Interviewer: The target is an HMA domain-containing protein from Pseudomonadota: MTTLTIPDMHCGKCRASVEAALRGLEQVRDVCFDAEARLAHVIGDASDPTLIAVLNDIGFDAQIQP

The starting antibody Fv, numbered sequentially along each chain, is: VH: QVQLVESGGGVVQPGGSLRLSCAASGFTFSKHSMHWVRQVPGKGLEWVAIIMRNGKQQYYADSVQGRFTISRDNSKKTLFLRMNSLRAEDTAVYYCAKLILLFSDEDYWGQGTLVTVSS VL: DIQMTQSPSTLSASVGDRVTITCRASQGVRTSLAWYQQKPGKAPKLLIYKASSLQSGVPSRFSGSGSGTEFTLTITSLQPEDFATYYCQQYNNGVTFGQGTKVEIK

Co-folded model of the target and the binder:
């Protein structure tokens, strides 16, 4: 499980866009969110750079949490 | 017109260092992750490194991890690759690139700069 | 890493021939696959993205197909300017290039 901090994920519309982008990756099996903390929990085999780059491509910065 | 222009290539002895630069123009540099891709003359393309658009995350191929450092200056629209502890197998043409991604339909490549690691 | 294997490594053809190059991925990449053309001394030029989408300015004799693990690039009537090396690249998980296919004049 990889946890991403996504500072600009302010609303349900932003979360829906982020979710669609992450689920578009074949190596992502599941995604769940903590909207208050601006976190996405990603389950699967997608690499850290792949996750961040996909979110950057749709206009969101992201950071891997240890 | 989009341009990526690499510089800083040259001949260096094994164990030496070089710093490559890539000047970007014609697109919003700060919105895109940037890559270095290299090619040994007469051989295939090898991905080297990525830096994310805000400059805070960097990832490297195993072959260069710990020896190379990718960086960027978004205010100067410039990408960098500092190469330390150079080896003969690092001899290649180095390309600065914005590569295609899942939601992207455009790529940009520079002309490349040659790095030769030779005694 | 996702390994990309191209076949053939070298292909001899004549002007006007139909040419097919295959790219196989070690893991599924859906349609996140690109094809590049490279001529000596030049940077790679993008031909196809998303497995089958033709890049702007690329002649319609180029086409791509496939999804998952098997992909093809087809040139339906080879022109003199098409003698080059072709690379596939996956971008579904990291970035990996195929080893290349050199298309040579017969």
């Amino acid at each position: 499980m990889t946890t991403l901090t996504i500072p600009d994920m302010h609303c349900g519309k932003c979360r829906a866009s982020v979710e669609a982008a992450l689920r578009g990756l074949e190596q992502v099996r599941d995604v769940c969110f903590d909207a208050e903390a601006r976190l996405a929990h990603v389950i699967g085999d997608a690499s850290d750079p792949t996750l961040i780059a996909v979110l950057n491509d749709i206009g969101f910065d992201a950071q891997i949490q240890p | 017109q989009v341009q990526l222009v690499e510089s800083g290539g040259g001949v260096v002895q094994p164990g030496g260092s070089l710093r490559l630069s890539c000047a970007a123009s014609g697109f919003t540099f700060s919105k895109h992750s940037m890559h270095w891709v290299r090619q040994v003359p007469g051989k295939g393309l090898e991905w080297v490194a990525i830096i994310m658009r805000n400059g805070k995350q960097q990832y490297y191929a195993d072959s260069v991890q710990g020896r190379f450092t990718i960086s960027r200056d978004n205010s100067k629209k410039t990408l960098f690759l500092r190469m330390n502890s150079l080896r003969a197998e690092d001899t290649a043409v180095y390309y600065c690139a914005k590569l295609i991604l899942l939601f992207s339909d455009e790529d940009y490549w520079g002309q490349g700069t040659l790095v030769t690691v030779s005694s | 890493d996702i390994q990309m294997t191209q076949s053939p490594s070298t292909l001899s053809a004549s002007v006007g021939d139909r040419v097919t190059i295959t790219c196989r991925a070690s893991q599924g990449v859906r349609t996140s696959l690109a094809w590049y053309q490279q001529k000596p001394g030049k940077a790679p030029k993008l031909l196809i993205y998303k497995a089958s989408s033709l890049q702007s300015g690329v002649p319609s004799r180029f086409s791509g197909s496939g999804s998952g693990t098997e992909f093809t690039l087809t040139i339906t009537s080879l022109q003199p300017e098409d003698f080059a090396t072709y690379y596939c690249q996956q971008y579904n998980n990291g970035v990996t290039f195929g080893q290349g296919t050199k298309v040579e004049i017969k």

Designer: Every structure and effect on binding here is computed, not measured.

Interviewer: The first round puts leucine in place of VH Tyr59, which lies against target Asp48, Pro49 and Ile52. Is less affinity predicted?

Designer: Yes, far less, and the complex has no reliable pose. Leucine probably cannot cover this helix end as a broad aromatic ring does. The start remains our working design.

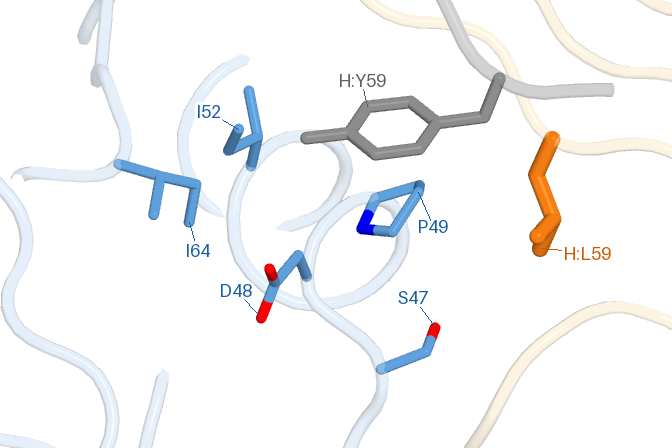
Leucine replaces VH Tyr59 near target Asp48, Pro49 and Ile52, with the old side chain gray, the new orange and the target blue. Each close-up shows one of several predicted models, with close polar atoms joined by dashes; the discussion ignores those that don't recur across predictions.

Interviewer: Next comes glycine in place of VH Leu101, which touches target Ala53 and Asp57, with aspartate for VL Gln55, which has no lasting contact. Is predicted binding preserved, improved or reduced?

Designer: Sharply reduced, so neither stays. Neither new residue holds the target, and backbone hydrogen bonds vanish from VH Phe103 to target Asp57 and from VL Arg30 to target Glu26. We cannot tell which edit is responsible.

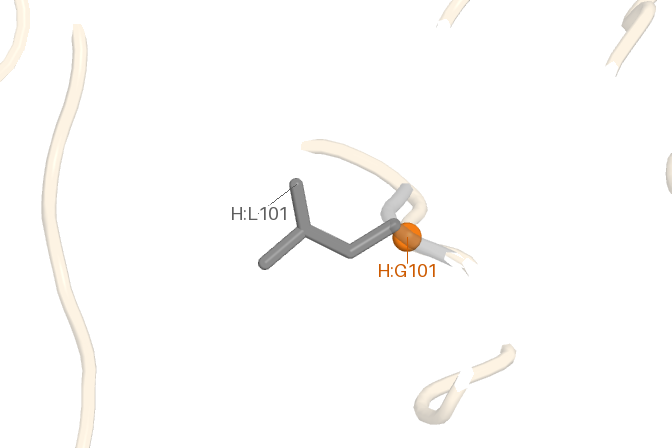
Glycine replaces VH Leu101, with the old binder laid onto the new pose and no target residue close enough to draw.

Interviewer: Take methionine in place of VH Leu102, which rests on target Val54, and alanine for VL Arg30, which hydrogen-bonds to target Gly24 and Glu26. Is this predicted to outperform the working design?

Designer: No, it falls far short, with no dependable pose. Losing either leucine's branched shape or arginine's polar reach could explain that.

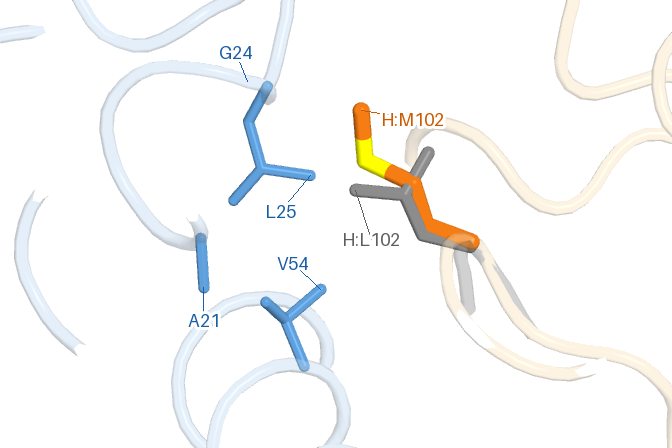
Methionine replaces VH Leu102 near target Ala21, Gly24, Leu25 and Val54.

Interviewer: How does the prediction rank phenylalanine in place of VH Met52, which nestles against target Pro49, Ile52 and Ala53?

Designer: Below the working design. The ring meets the same residues, but VL Gly28 and Arg30 lose backbone hydrogen bonds while other contacts form. Perhaps a rigid ring shifts the fit where flexible methionine adapts.

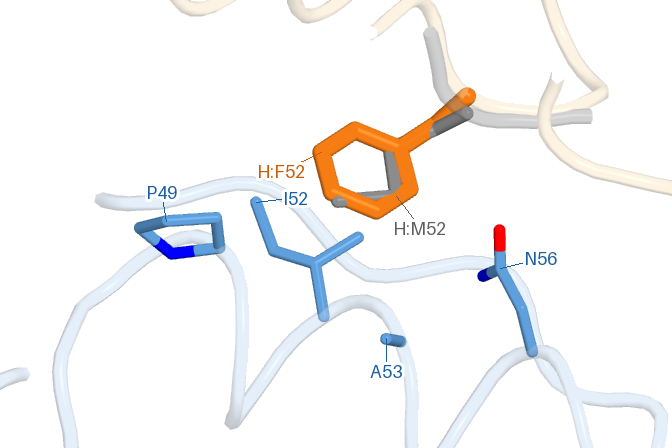
Phenylalanine replaces VH Met52 beside target Pro49, Ile52 and Ala53.

Interviewer: Now isoleucine in place of VL Gly28, whose backbone bonds to target Gln27, and aspartate for VL Asn93, which touches target Gln27 and Ala46 and hydrogen-bonds to Ser47 and Thr50. Does predicted affinity drop?

Designer: Yes, greatly, and the pose changes. Ile28 has no stable contact, and Asp93 bonds to the backbone of target Gly12 instead. Losing asparagine's hydrogen-bond donor may matter, though the isoleucine could also contribute.

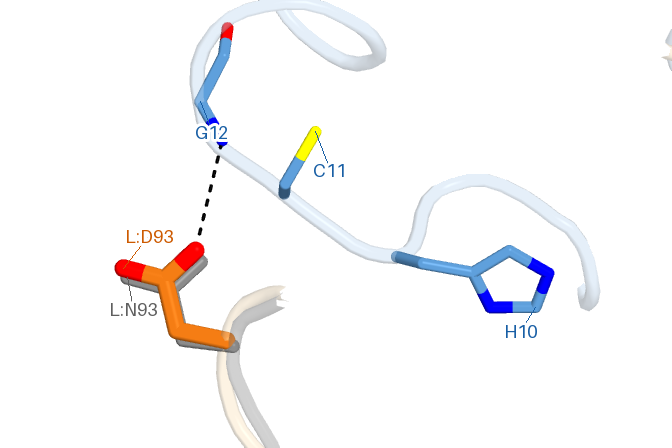
Aspartate replaces VL Asn93 near target His10, Cys11 and Gly12, with the old binder laid onto the new pose.

Interviewer: Consider lysine in place of VH Gln58, which makes no regular contact, and glycine for VL Asn92, which grazes target Gly24 through Gln27 and Thr50. What happens to predicted binding?

Designer: It improves, and both edits enter the working design. Lys58 stays off the target, Gly92 skims Leu25 and Thr50, and VH Phe103 gains target Val54. Glycine may let the loop settle, but neither edit can claim the credit alone.

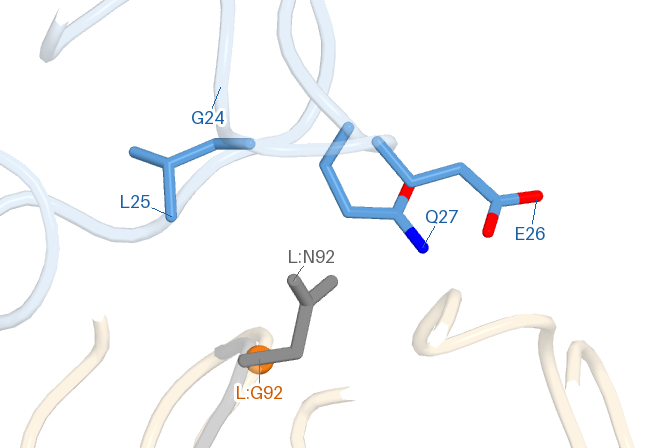
Glycine replaces VL Asn92 beside target Gly24, Leu25, Glu26 and Gln27.

Interviewer: By now VL Asn93 also bonds to the backbone of target Asp45. Is leucine in place of Asn93 expected to beat the working design?

Designer: No, it does far worse. Leucine merely leans on Asp45, and bonds from the neighbouring VL loop rearrange. Although similar in size, it cannot make the amide's hydrogen bonds, which likely explains the loss.

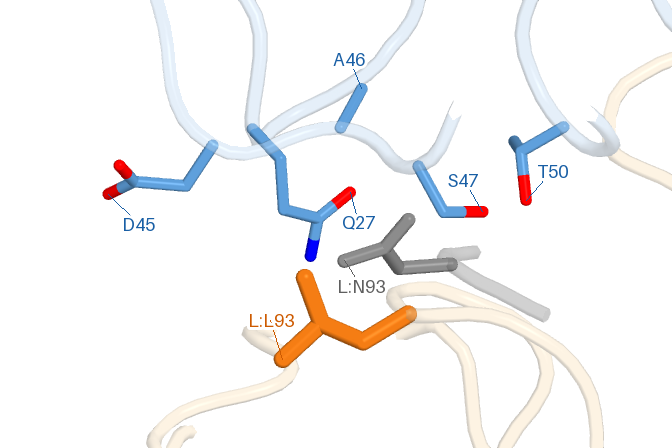
Leucine replaces VL Asn93 among target Gln27, Asp45, Ala46, Ser47 and Thr50.

Interviewer: Another round puts valine in place of that asparagine, with tyrosine for VH Arg53, which hydrogen-bonds to target Asn56 and Gly59 and forms a salt bridge with Asp61. Where is it predicted to rank?

Designer: Far below, without a trustworthy pose. Valine cannot make the side-chain hydrogen bonds and tyrosine lacks the positive charge, so either could be costly.

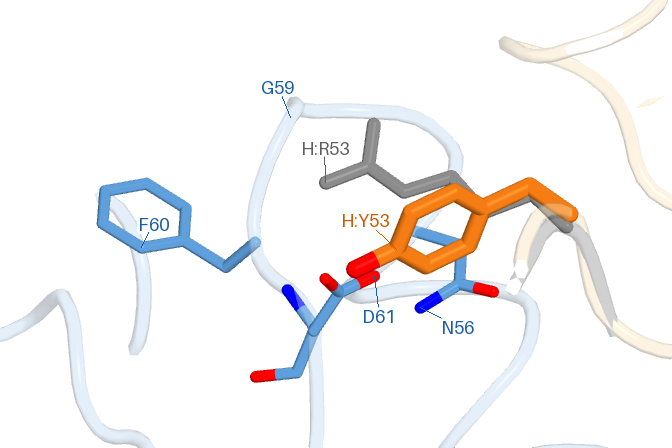
Tyrosine replaces VH Arg53 near target Asn56, Gly59 and Asp61, with the variant laid onto the earlier pose.

Interviewer: What about proline in place of VH Ser33 and asparagine for VH Lys56? Neither original residue consistently touches the target. Is less affinity expected?

Designer: No, more, and both are carried forward. Pro33 meets target Ala53 and Asn56, while VH Asn56 remains out of contact. VH Asn54 gains target Asp61, and VH Phe103 settles against target Asp57. Proline's compact ring plausibly fills a gap beside the helix, though its effect is not isolated.

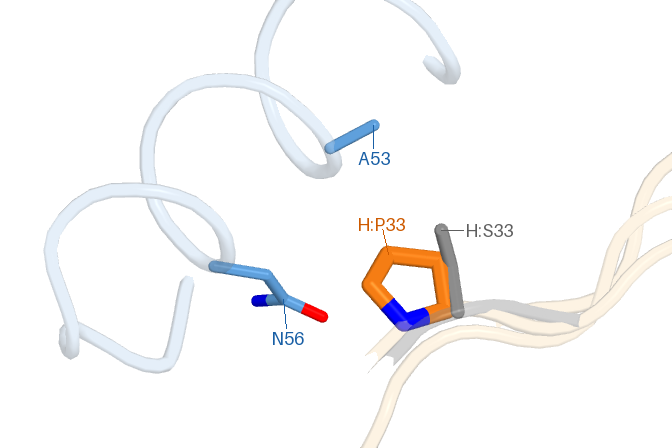
Proline replaces VH Ser33 beside target Ala53 and Asn56.

Interviewer: VH Gln57 touches target Ile52 and bonds to the backbone of Ala62. With asparagine in its place, is modelled binding preserved, improved or reduced?

Designer: Greatly reduced. Asparagine keeps those contacts and even bonds to target Gln63, so its own contacts do not explain this. Elsewhere, VH Asn54 loses target Asp61 and VL Gly28 loses target Gln27. The shorter side chain may pull the binder out of position.

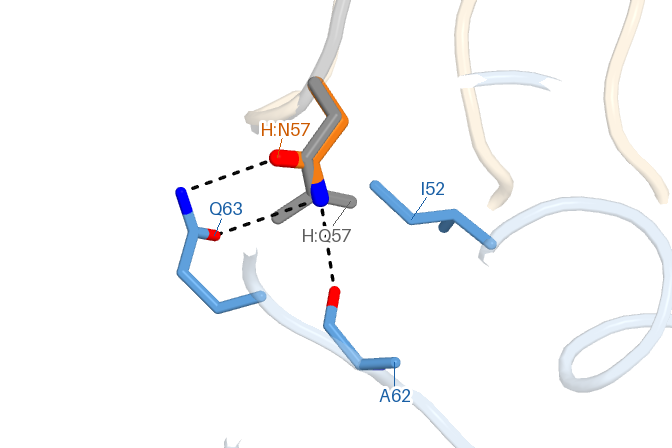
Asparagine replaces VH Gln57 near target Ile52, Ala62 and Gln63.

Interviewer: VH Phe103 lies against target Ala21, Val54, Asp57 and Ile58. Does histidine in its place come out ahead in the prediction?

Designer: No, it is about on par, so phenylalanine stays. Histidine keeps Ala21, Ile58 and the backbone bond to Asp57, but loses Val54. A smaller, more polar ring apparently suffices.

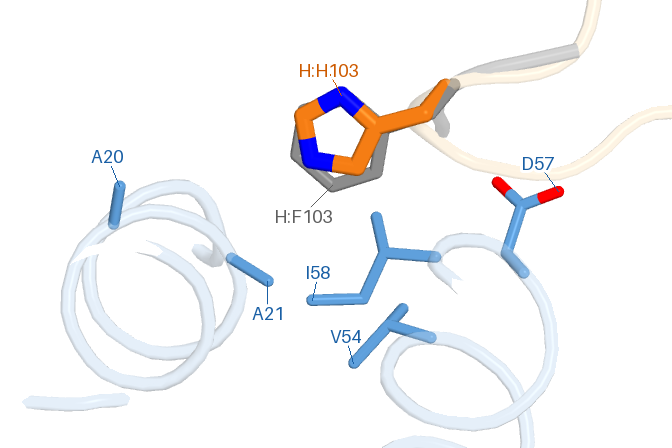
Histidine replaces VH Phe103 among target Ala21, Val54, Asp57 and Ile58.

Interviewer: Then phenylalanine in place of VH Ile50, which brushes target Pro49 and Ala53, and threonine for VH Arg53, the partner of target Asp61. What is the predicted ranking?

Designer: Far below the working design, with no convincing pose. Threonine cannot form the salt bridge, and phenylalanine may crowd the interface. Their effects cannot be separated.

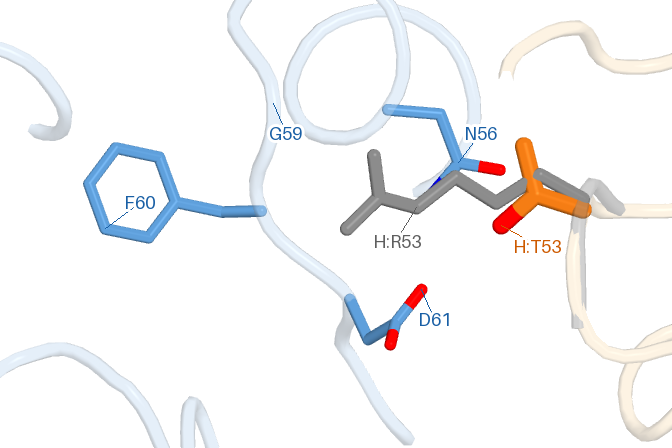
Threonine replaces VH Arg53 near target Asn56, Gly59 and Asp61, with the variant laid onto the earlier pose.

Interviewer: Suppose we put isoleucine in place of VL Asn93, with its bonds to target Asp45, Ser47 and Thr50. Is affinity predicted to fall?

Designer: Yes, steeply. Isoleucine only grazes target Gln27, Asp45 and Ser47, and VH Leu101 and Phe103 lose contacts with target Asp57. As with leucine, the missing amide is the likely cause.

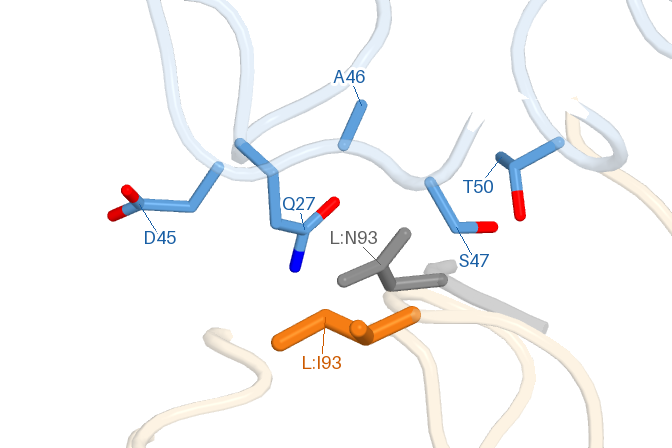
Isoleucine replaces VL Asn93 near target Gln27, Asp45, Ser47 and Thr50.

Interviewer: Now glycine in place of VH Leu101 on its own. The leucine currently touches target Asp57. How does predicted binding respond?

Designer: It improves, and Gly101 joins the working design. Glycine hardly reaches Asp57, and VH Ser104 now rests against it while Phe103 lets go. Removing a greasy side chain beside a charge, or freeing the loop, may help. The earlier loss could reflect the accompanying VL Asp55 or the different background.

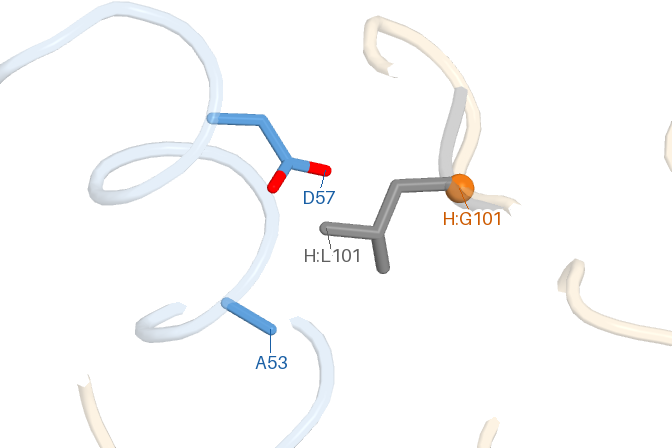
Glycine replaces VH Leu101 near target Ala53 and Asp57.

Interviewer: Take isoleucine in place of VL Val29, whose backbone bonds to target Glu26, and tryptophan for VL Gly92, which skims target Leu25, Gln27 and Thr50. Is that expected to outperform the working design?

Designer: No, it underperforms by a wide margin. Tryptophan covers target Leu25 through Gln27 and bonds to Gln27, and VL Arg30 gains a salt bridge with Glu26. But Ile29 loses contact, as does VL Gly28. Added bulk from either edit may displace their loop.

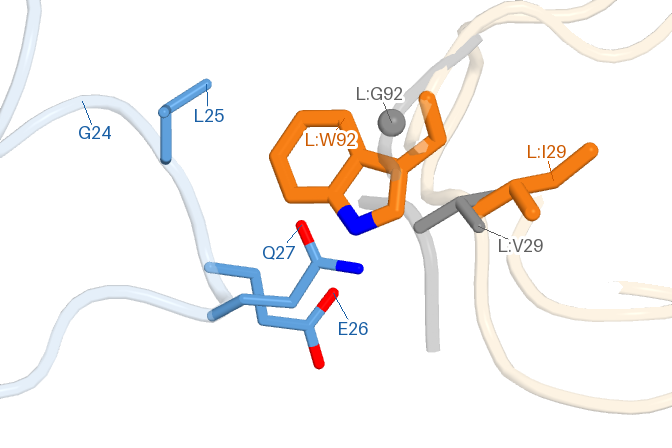
Tryptophan replaces VL Gly92 and isoleucine replaces VL Val29 beside target Gly24 through Gln27.

Interviewer: How does the prediction rank valine in place of VH Ile50, at the fringe of target Pro49 and Ala53, with lysine for VL Gly28, whose backbone bonds to target Gln27?

Designer: About level, so neither is kept. Valine still brushes Pro49, and lysine keeps the bond while touching target Glu26. VL Arg30 gains a salt bridge to Glu26, but it and VL Val29 lose their backbone bonds there. These changes may cancel out.

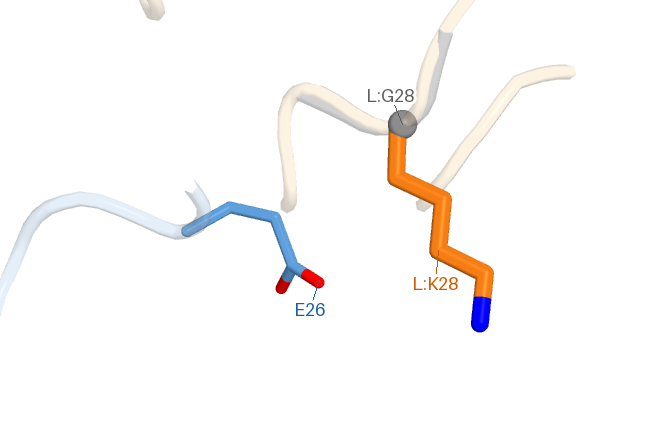
Lysine replaces VL Gly28 beside target Glu26.

Interviewer: Which design is best overall?

Designer: The one carrying VH Pro33, Asn56, Lys58 and Gly101 with VL Gly92. It is predicted to bind far better than the start, with a confidently modelled interface: VH: QVQLVESGGGVVQPGGSLRLSCAASGFTFSKHPMHWVRQVPGKGLEWVAIIMRNGNQKYYADSVQGRFTISRDNSKKTLFLRMNSLRAEDTAVYYCAKLIGLFSDEDYWGQGTLVTVSS VL: DIQMTQSPSTLSASVGDRVTITCRASQGVRTSLAWYQQKPGKAPKLLIYKASSLQSGVPSRFSGSGSGTEFTLTITSLQPEDFATYYCQQYGNGVTFGQGTKVEIK

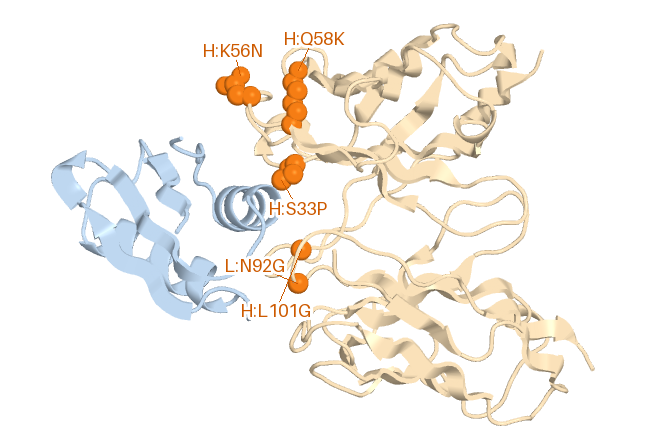
The final complex shows the target in pale blue, the binder in pale orange and side chains differing from the start as orange spheres.

Interviewer: What does this target want from a binder?

Designer: The predictions favor hydrophobic cover along the target helix around Pro49 to Ile58, with polar contacts on either side. That means an aromatic at VH 59, flexible methionine at VH 52 and a ring at VH 103, where histidine also serves. The clearest polar preferences are asparagine at VL 93, facing target Asp45, Ser47 and Thr50, and glutamine's length at VH 57. Glycine suits VH 101 in the final background.

VH Arg53, Leu102 and VL Arg30 look worth keeping, as do VH Pro33 and VL Gly92, though all were changed only in pairs. The predictions argue against aliphatic side chains at VL 93, a rigid ring at VH 52, and extra bulk that disturbs the backbone bonds to target Glu26 and Gln27.